Designing a minibinder against a Cache domain protein

Our target is a Cache 3/Cache 2 fusion domain-containing protein from Pseudomonadota: MKLNRALMLATLAVSASFAHAADPKATIADLDARLVKIGAARVDGTDTVAGKTVPAIFFGERKINNNFDVVDGIRKSHQATATVFVKDGDEFVRVSTNVLTPEGKRGVGTQLARNAAYESVSKGQQFCGPIDVLGTAFDACYNPIKDAGGKVIGASYIGHKK

Our starting binder has 63 residues: MSAEEILDEIEKKLAKKNPKDAKEFKRLRKKLKKGGTKKEQERFAELLKEQGKNKEDFLHYFM

Here is the predicted structure of the unmutated complex.
């Protein structure tokens, strides 16, 4: 009879554990899970992004360059900024984002700054931590995007504005 | 106007009015594209504010 009380308490605790506030590691895990659900990451050919010719990054058969469905879903679900980059030589170029310019256009075609996040994703490693952009604080995560051979072909990003 | 066009106009105006600030603005603009220190980022935000700009409109340009 005593086992039933412990089981009931564990069940209630598990239910309560699913209610939580924003978490950048959970947010980027959701972004990456949405991408991987489409298919395997790969580069094939090139595409024009904001007037710049860059490699075209795909998940499965879906080209991510200039496609905003996934990153917009992250804004809706997590109230977070989100971006997908493609690697172009030593640069990571923004090809999909939910961040808008002052004119209301997608902030694509620019490169990731050569900061700690750049160094981590270049080595195939995650970066999570606070970042400061012009005195505005974000809790951010960046993940490398790797092809089937383990080559870094891009990066994913999310940020929660503090 | 795009963030880049606005920053270009600020540089042009500063070059005429306050050449020392224009040189600092241009240096920081270039440096922050590569990643700057917290002090450099706050200084650039201060220069934007002095030009009557909202730094929130430029975050994406430096991210």
């Amino acid at each position: 009879m005593k086992l039933n009380r412990a089981l009931m308490l564990a069940t209630l605790a598990v239910s309560a554990s699913f209610a939580h506030a924003a978490d950048p590691k959970a947010t980027i895990a959701d972004l990456d899970a949405r991408l991987v659900k489409i298919g395997a990451a790969r580069v094939d050919g090139t595409d024009t992004v904001a007037g710049k010719t860059v490699p075209a990054i795909f998940f499965g058969e879906r080209k991510i360059n200039n496609n905003f469905d996934v990153v917009d879903g992250i804004r809706k679900s997590h109230q977070a900024t989100a971006t997908v980059f493609v690697k172009d030589g030593d640069e990571f170029v923004r090809v999909s984002t939910n961040v808008l310019t002052p004119e209301g256009k997608r902030g694509v075609g620019t490169q990731l700054a050569r900061n700690a996040a750049y160094e981590s994703v270049s080595k195939g490693q995650q970066f999570c931590g606070p970042i400061d952009v012009l005195g505005t604080a974000f809790d951010a995560c960046y993940n490398p995007i790797k092809d089937a051979g383990g080559k870094v072909i891009g990066a994913s990003y999310i940020g929660h504005k503090k | 106007m795009s963030a880049e066009e606005i920053l270009d106009e600020i540089e042009k105006k500063l070059a005429k009015k306050n050449p020392k600030d224009a040189k600092e603005f241009k240096r920081l603009r270039k440096k922050l594209k590569k990643g700057g220190t917290k002090k450099e980022q706050e200084r650039f935000a201060e220069l934007l504010k002095e030009q009557g700009k909202n730094k929130e409109d430029f975050l994406h340009y430096f991210m």

The site combines hydrophobic strand residues, the target's V133, F138 and Y157, with loops carrying its V99, P102 and L134. Charged R94, E103 and K161 offer polar contacts. The binder engages mostly through its fourth helix and C-terminus. All structures and effects on binding here are a prediction model's estimates, and none is measured. Each mutant is built on, and compared with, the best design so far, our baseline. Mutations are always in the binder, and the residues they touch are the target's.

1. We begin with F44->V, in the third helix, where phenylalanine rests against the target's L134. Computed binding is essentially unchanged, so we keep the baseline. Valine still reaches L134, which suggests that this contact does not need a large ring.

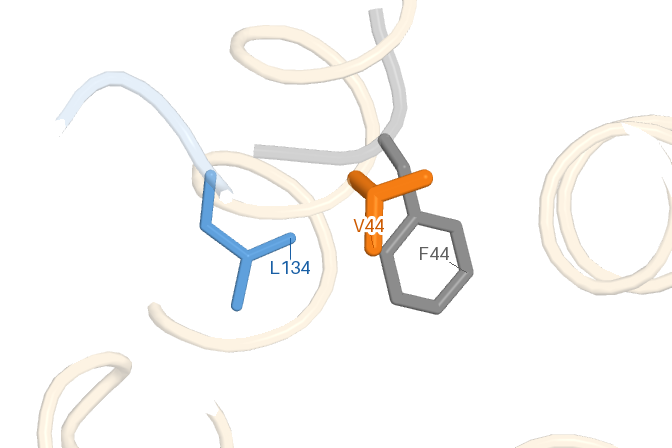
F44->V beside the target's L134, with the old side chain gray, the new one orange and target residues blue. Throughout, dashed lines are the polar contacts of just the one model drawn; the discussion ignores those that don't recur across predictions.

2. Now take Q41->R with E56->G. Q41 hydrogen-bonds to the backbone of the target's D132 and L134 and touches V133; E56 hydrogen-bonds to T136 and forms a salt bridge with K161. Predicted binding is weaker, and the model cannot place the binder reliably. Glycine gives up the charge pair and may loosen the helix, while arginine may fit poorly, but we cannot separate the two.

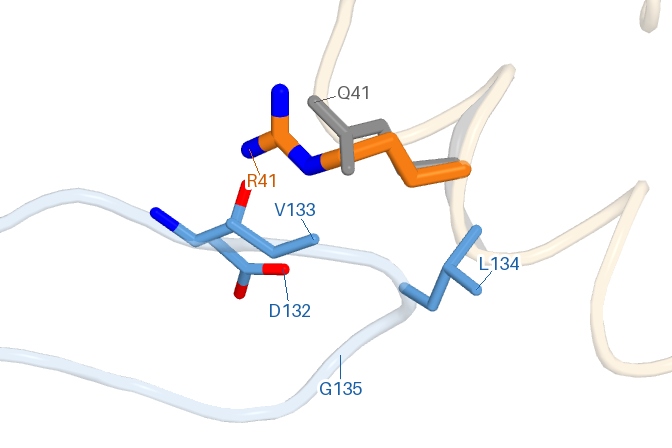
Q41->R near target residues D132 to G135, with the mutant laid onto the baseline's pose.

3. This mutant combines K55->R and F58->S, both in the fourth helix. K55 lies against the target's L134 and hydrogen-bonds to its backbone and to T136, whereas F58 only grazes L134. Computed binding goes down sharply, leaving no trustworthy pose. Arginine keeps the charge but changes the hydrogen-bonding geometry, and serine removes a large hydrophobic group; either could be responsible.

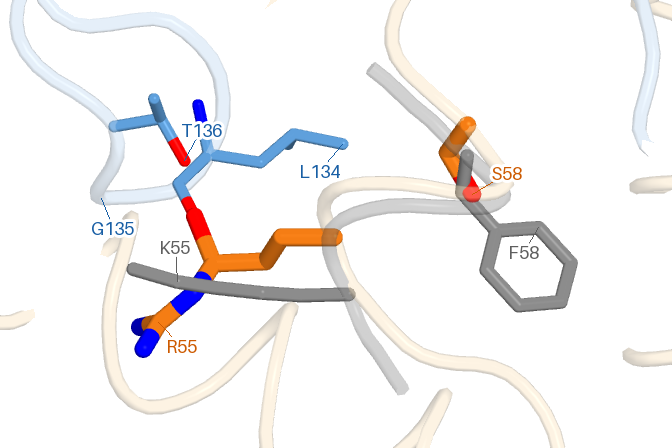
K55->R and F58->S beside the target's L134, G135 and T136.

4. Here F58->N alone replaces the ring that brushes the target's L134. It comes out behind in the prediction, with an uncertain pose. So light a contact hardly explains that. Perhaps phenylalanine supports the binder's own fold in a way that small polar residues cannot.

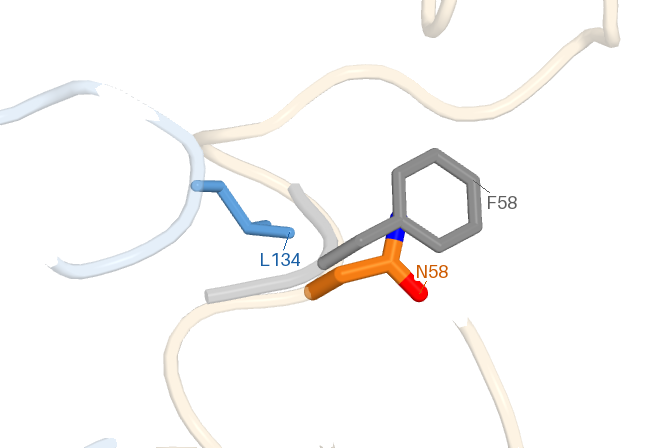
F58->N beside the target's L134.

5. Next come M1->D and E56->R. M1 has only a glancing contact with the target's E103, while E56 pairs with T136 and K161. The combination is expected to hurt, and no dependable pose emerges. Charge repulsion is plausible at both places, with aspartate near E103 and arginine near K161, so neither takes the blame alone.

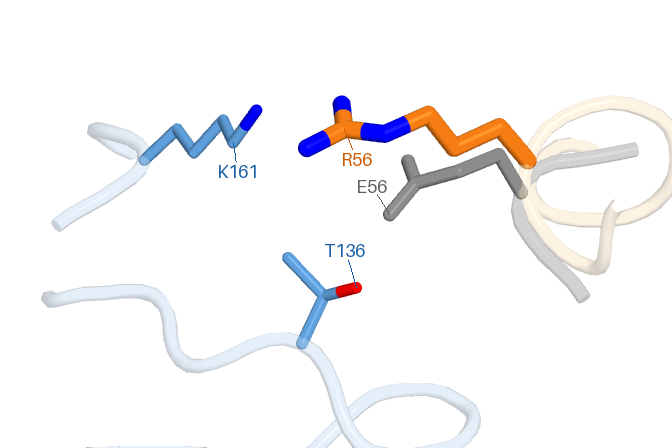
E56->R beside the target's T136 and K161.

6. M63->D changes the binder's last residue. Methionine nestles against the target's V133, F138 and Y157, and a backbone hydrogen bond links it to R94. This is predicted to weaken binding, and the binder's placement becomes uncertain. A short, charged side chain is probably a poor match for that hydrophobic patch.

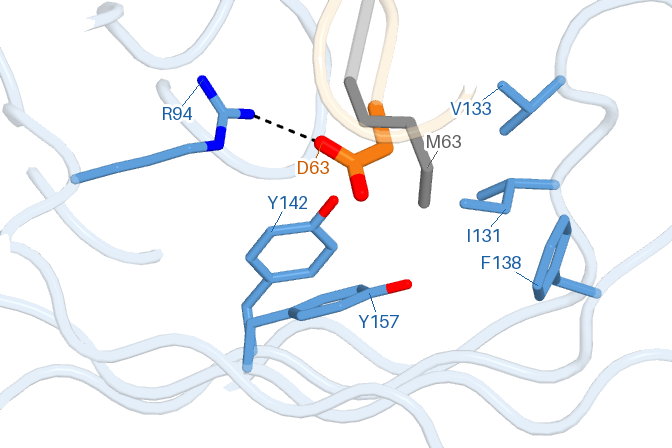
M63->D among the target's R94, I131, V133, F138, Y142 and Y157.

7. What about M63->A, at the same contact with the target's V133, F138 and Y157? Computed binding goes down, again without a reliable pose. Alanine brings no charge, so both mutations at this position point to the loss of methionine's long nonpolar side chain.

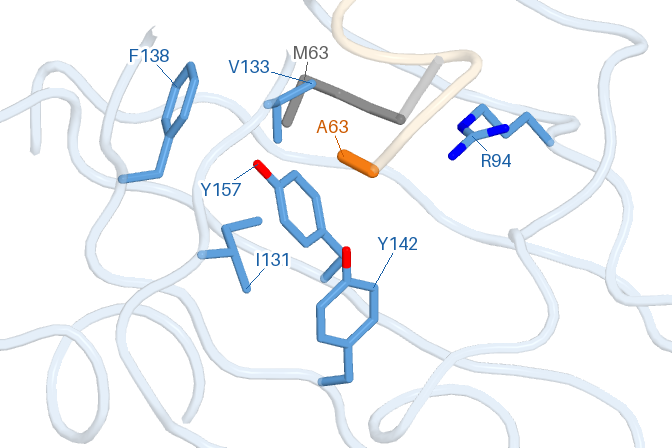
M63->A among the target's R94, I131, V133, F138, Y142 and Y157.

8. At the other end of the chain, S2->Y replaces a serine linked to the target's E103 by a backbone hydrogen bond. The mutant comes out ahead in the prediction and becomes our baseline. Tyrosine itself only skims T101. Elsewhere, binder K33 gains a backbone-to-backbone hydrogen bond with target R114, and binder H60 gains contacts with T81 and F138, while binder A45 leaves L134. The benefit may therefore be indirect, through how the binder sits.

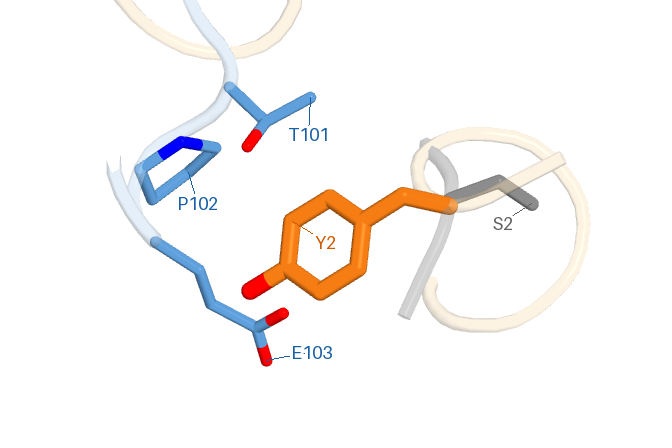
S2->Y near the target's T101, P102 and E103, with the old binder laid onto the new pose.

9. Now two neighbors change, L59->H and H60->F. L59 presses on the target's V133, L134, T136 and F138. H60 touches T81, V99, F138 and Y157, with a hydrogen bond to Y157 and a backbone one to R94. Predicted binding is stronger, and we carry both forward. The pose shifts: H59 keeps leucine's partners and adds a hydrogen bond to the V133 backbone, while F60 lies against T101, P102 and G107. The binder's N-terminal region gains contacts too, though its F44 and M63 lose some. Histidine may suit a partly polar spot and phenylalanine the loop surface, but the credit belongs to the pair.

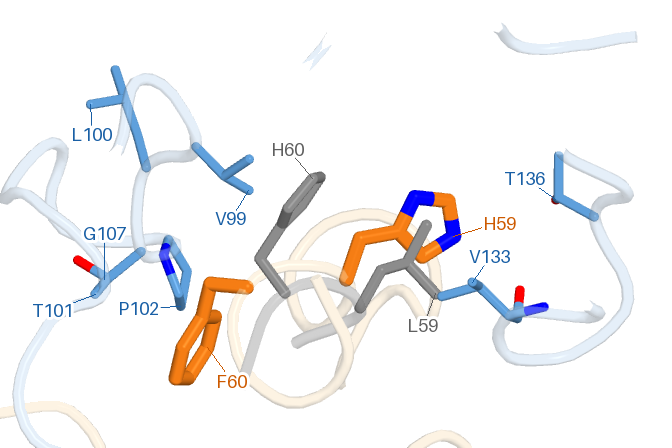
L59->H and H60->F near the target's V99 to P102, G107, V133 and T136, with the old binder laid onto the new pose.

10. Consider K34->Y with K55->A. K34 is just within reach of the target's R114, and K55 both touches L134 and hydrogen-bonds to its backbone. Predicted binding is much weaker. Y34 settles against R114, but A55 scarcely reaches L134, and binder K38 loses target D132. The missing lysine hydrogen bond is a likely contributor, although this mutant does not isolate it.

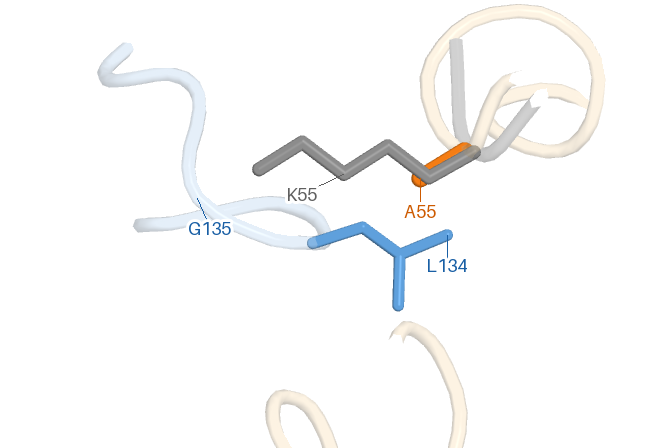
K55->A beside the target's L134 and G135.

11. We turn to F62->M and M63->E. F62 contacts the target's V133 and L134; M63 now sits against T81, V99, F138 and Y157, with a backbone hydrogen bond to T83. The mutant falls far behind in the prediction, and its pose is unreliable. Glutamate in a hydrophobic patch fits the earlier pattern at position 63, though losing the neighboring ring may also matter.

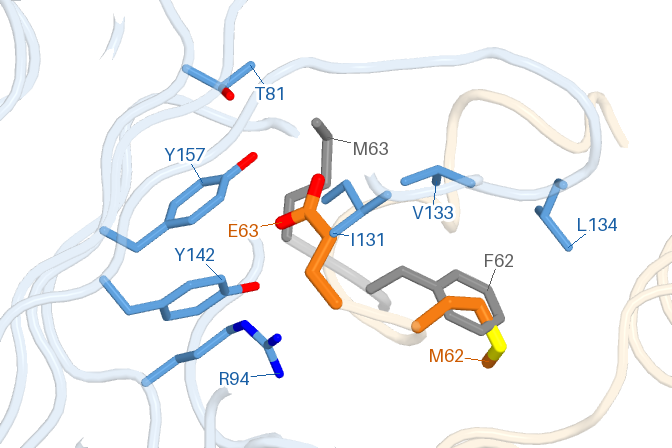
F62->M and M63->E near the target's R94, V133, L134 and Y157, with the mutant laid onto the baseline's pose.

12. In the second helix we have K33->N, where the lysine's backbone hydrogen-bonds to that of the target's R114. Computed binding goes up, giving us a new baseline. Asparagine keeps that bond, and binder M1, E4 and K38 each lose a contact, so the contacts do not explain the gain. Removing a positive charge near R114 might help.

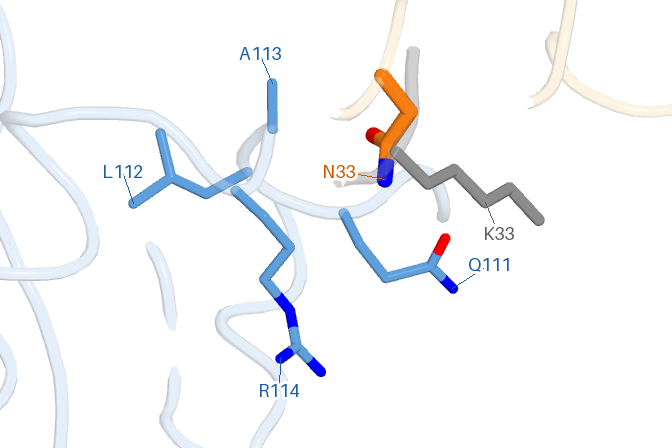
K33->N beside target residues Q111 to R114.

13. F60->Y adds a hydroxyl to a ring that rests on the target's V99, T101 and G107, at a position with a backbone hydrogen bond to R94. This is predicted to weaken binding greatly. Tyrosine keeps those three partners and adds P102, but the R94 bond disappears, as does the one between binder M1 and target E103. The hydroxyl may be hard to accommodate, nudging the binder out of position.

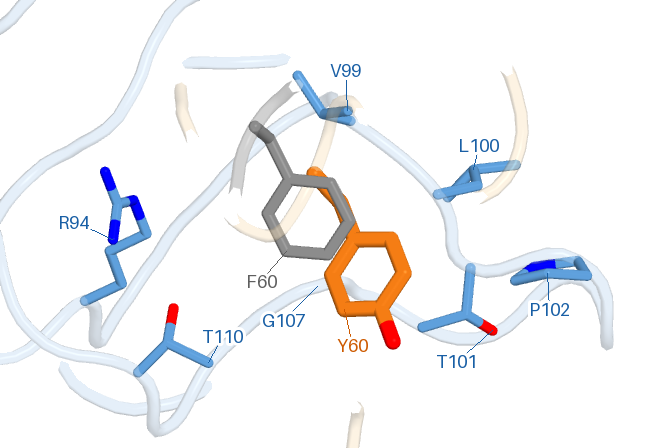
F60->Y among the target's R94, V99 to P102, G107 and T110.

14. K55->T replaces the lysine that hydrogen-bonds to the backbone of the target's L134. Predicted binding is weaker. Threonine touches L134 without making the bond; binder F58 also loses P102, while binder E4 gains T110. Threonine is probably too short to stand in for lysine, and it is less favorable in a helix.

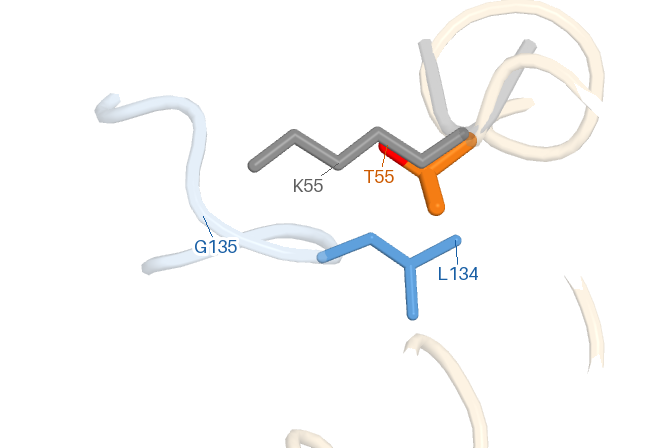
K55->T beside the target's L134 and G135.

15. Now K55->T is joined by D57->S, so we change both the hydrogen-bond partner of the target's L134 and an aspartate lying against P102. Computed binding goes down steeply. S57 still meets P102, T55 hardly reaches L134, and binder I6 loses T101 as binder A45 gains L134. The drop exceeds that for K55->T alone, suggesting that the serine adds a cost.

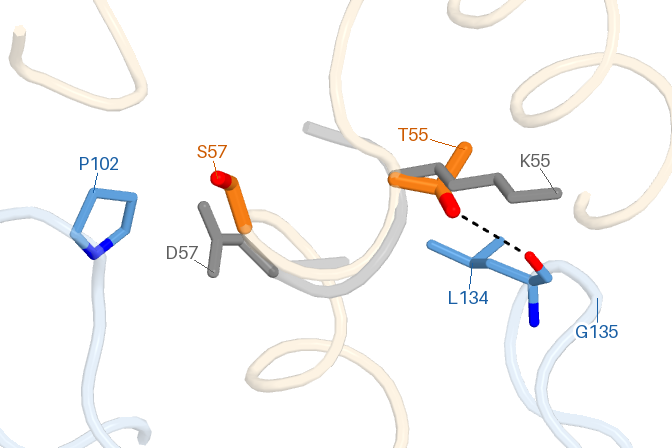
K55->T and D57->S near the target's P102, L134 and G135.

16. Here is D57->S by itself, at that contact with the target's P102. It is expected to hurt a great deal. Serine still touches P102, so the contacts offer no explanation. Aspartate's charge may stabilize the binder or complement the target, but that is conjecture.

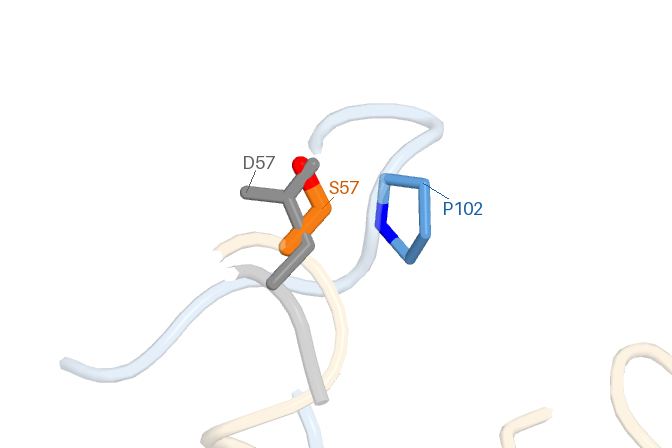
D57->S beside the target's P102.

The best design is mutant 12, carrying S2->Y, K33->N, L59->H and H60->F. Its predicted binding is far stronger than the starting binder's, and its modelled interface is confident.

Its sequence is: MYAEEILDEIEKKLAKKNPKDAKEFKRLRKKLNKGGTKKEQERFAELLKEQGKNKEDFHFYFM

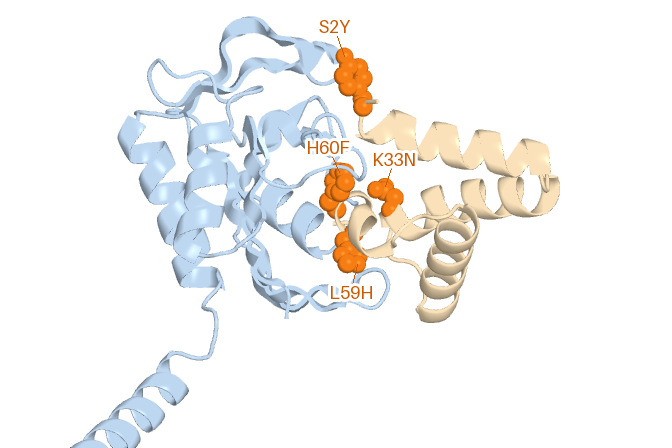
The final complex, with the target pale blue, the binder pale orange and side chains that differ from the start as orange spheres.

So what does this target want? The predictions favor an interface carried by the binder's fourth helix and tail. They favor a long nonpolar side chain at 63, methionine here, against the target's I131, V133, F138 and Y157. Beside it they favor a pair tested together: H59, which now hydrogen-bonds to target T136, and F60, against target V99, T101 and G107. They favor keeping K55 for the target's L134 backbone, and D57 and F58 beside its P102. Binder Q41 and E56, partners of target L134 and K161, look worth keeping, though neither is tested alone. At the edges, the predictions prefer Y2, which ends up on the target's A50 and G51, and neutral N33 near its R114.

They argue against small or acidic residues at 63, tyrosine at 60, short side chains at 55, serine at 57 and small polar residues at 58.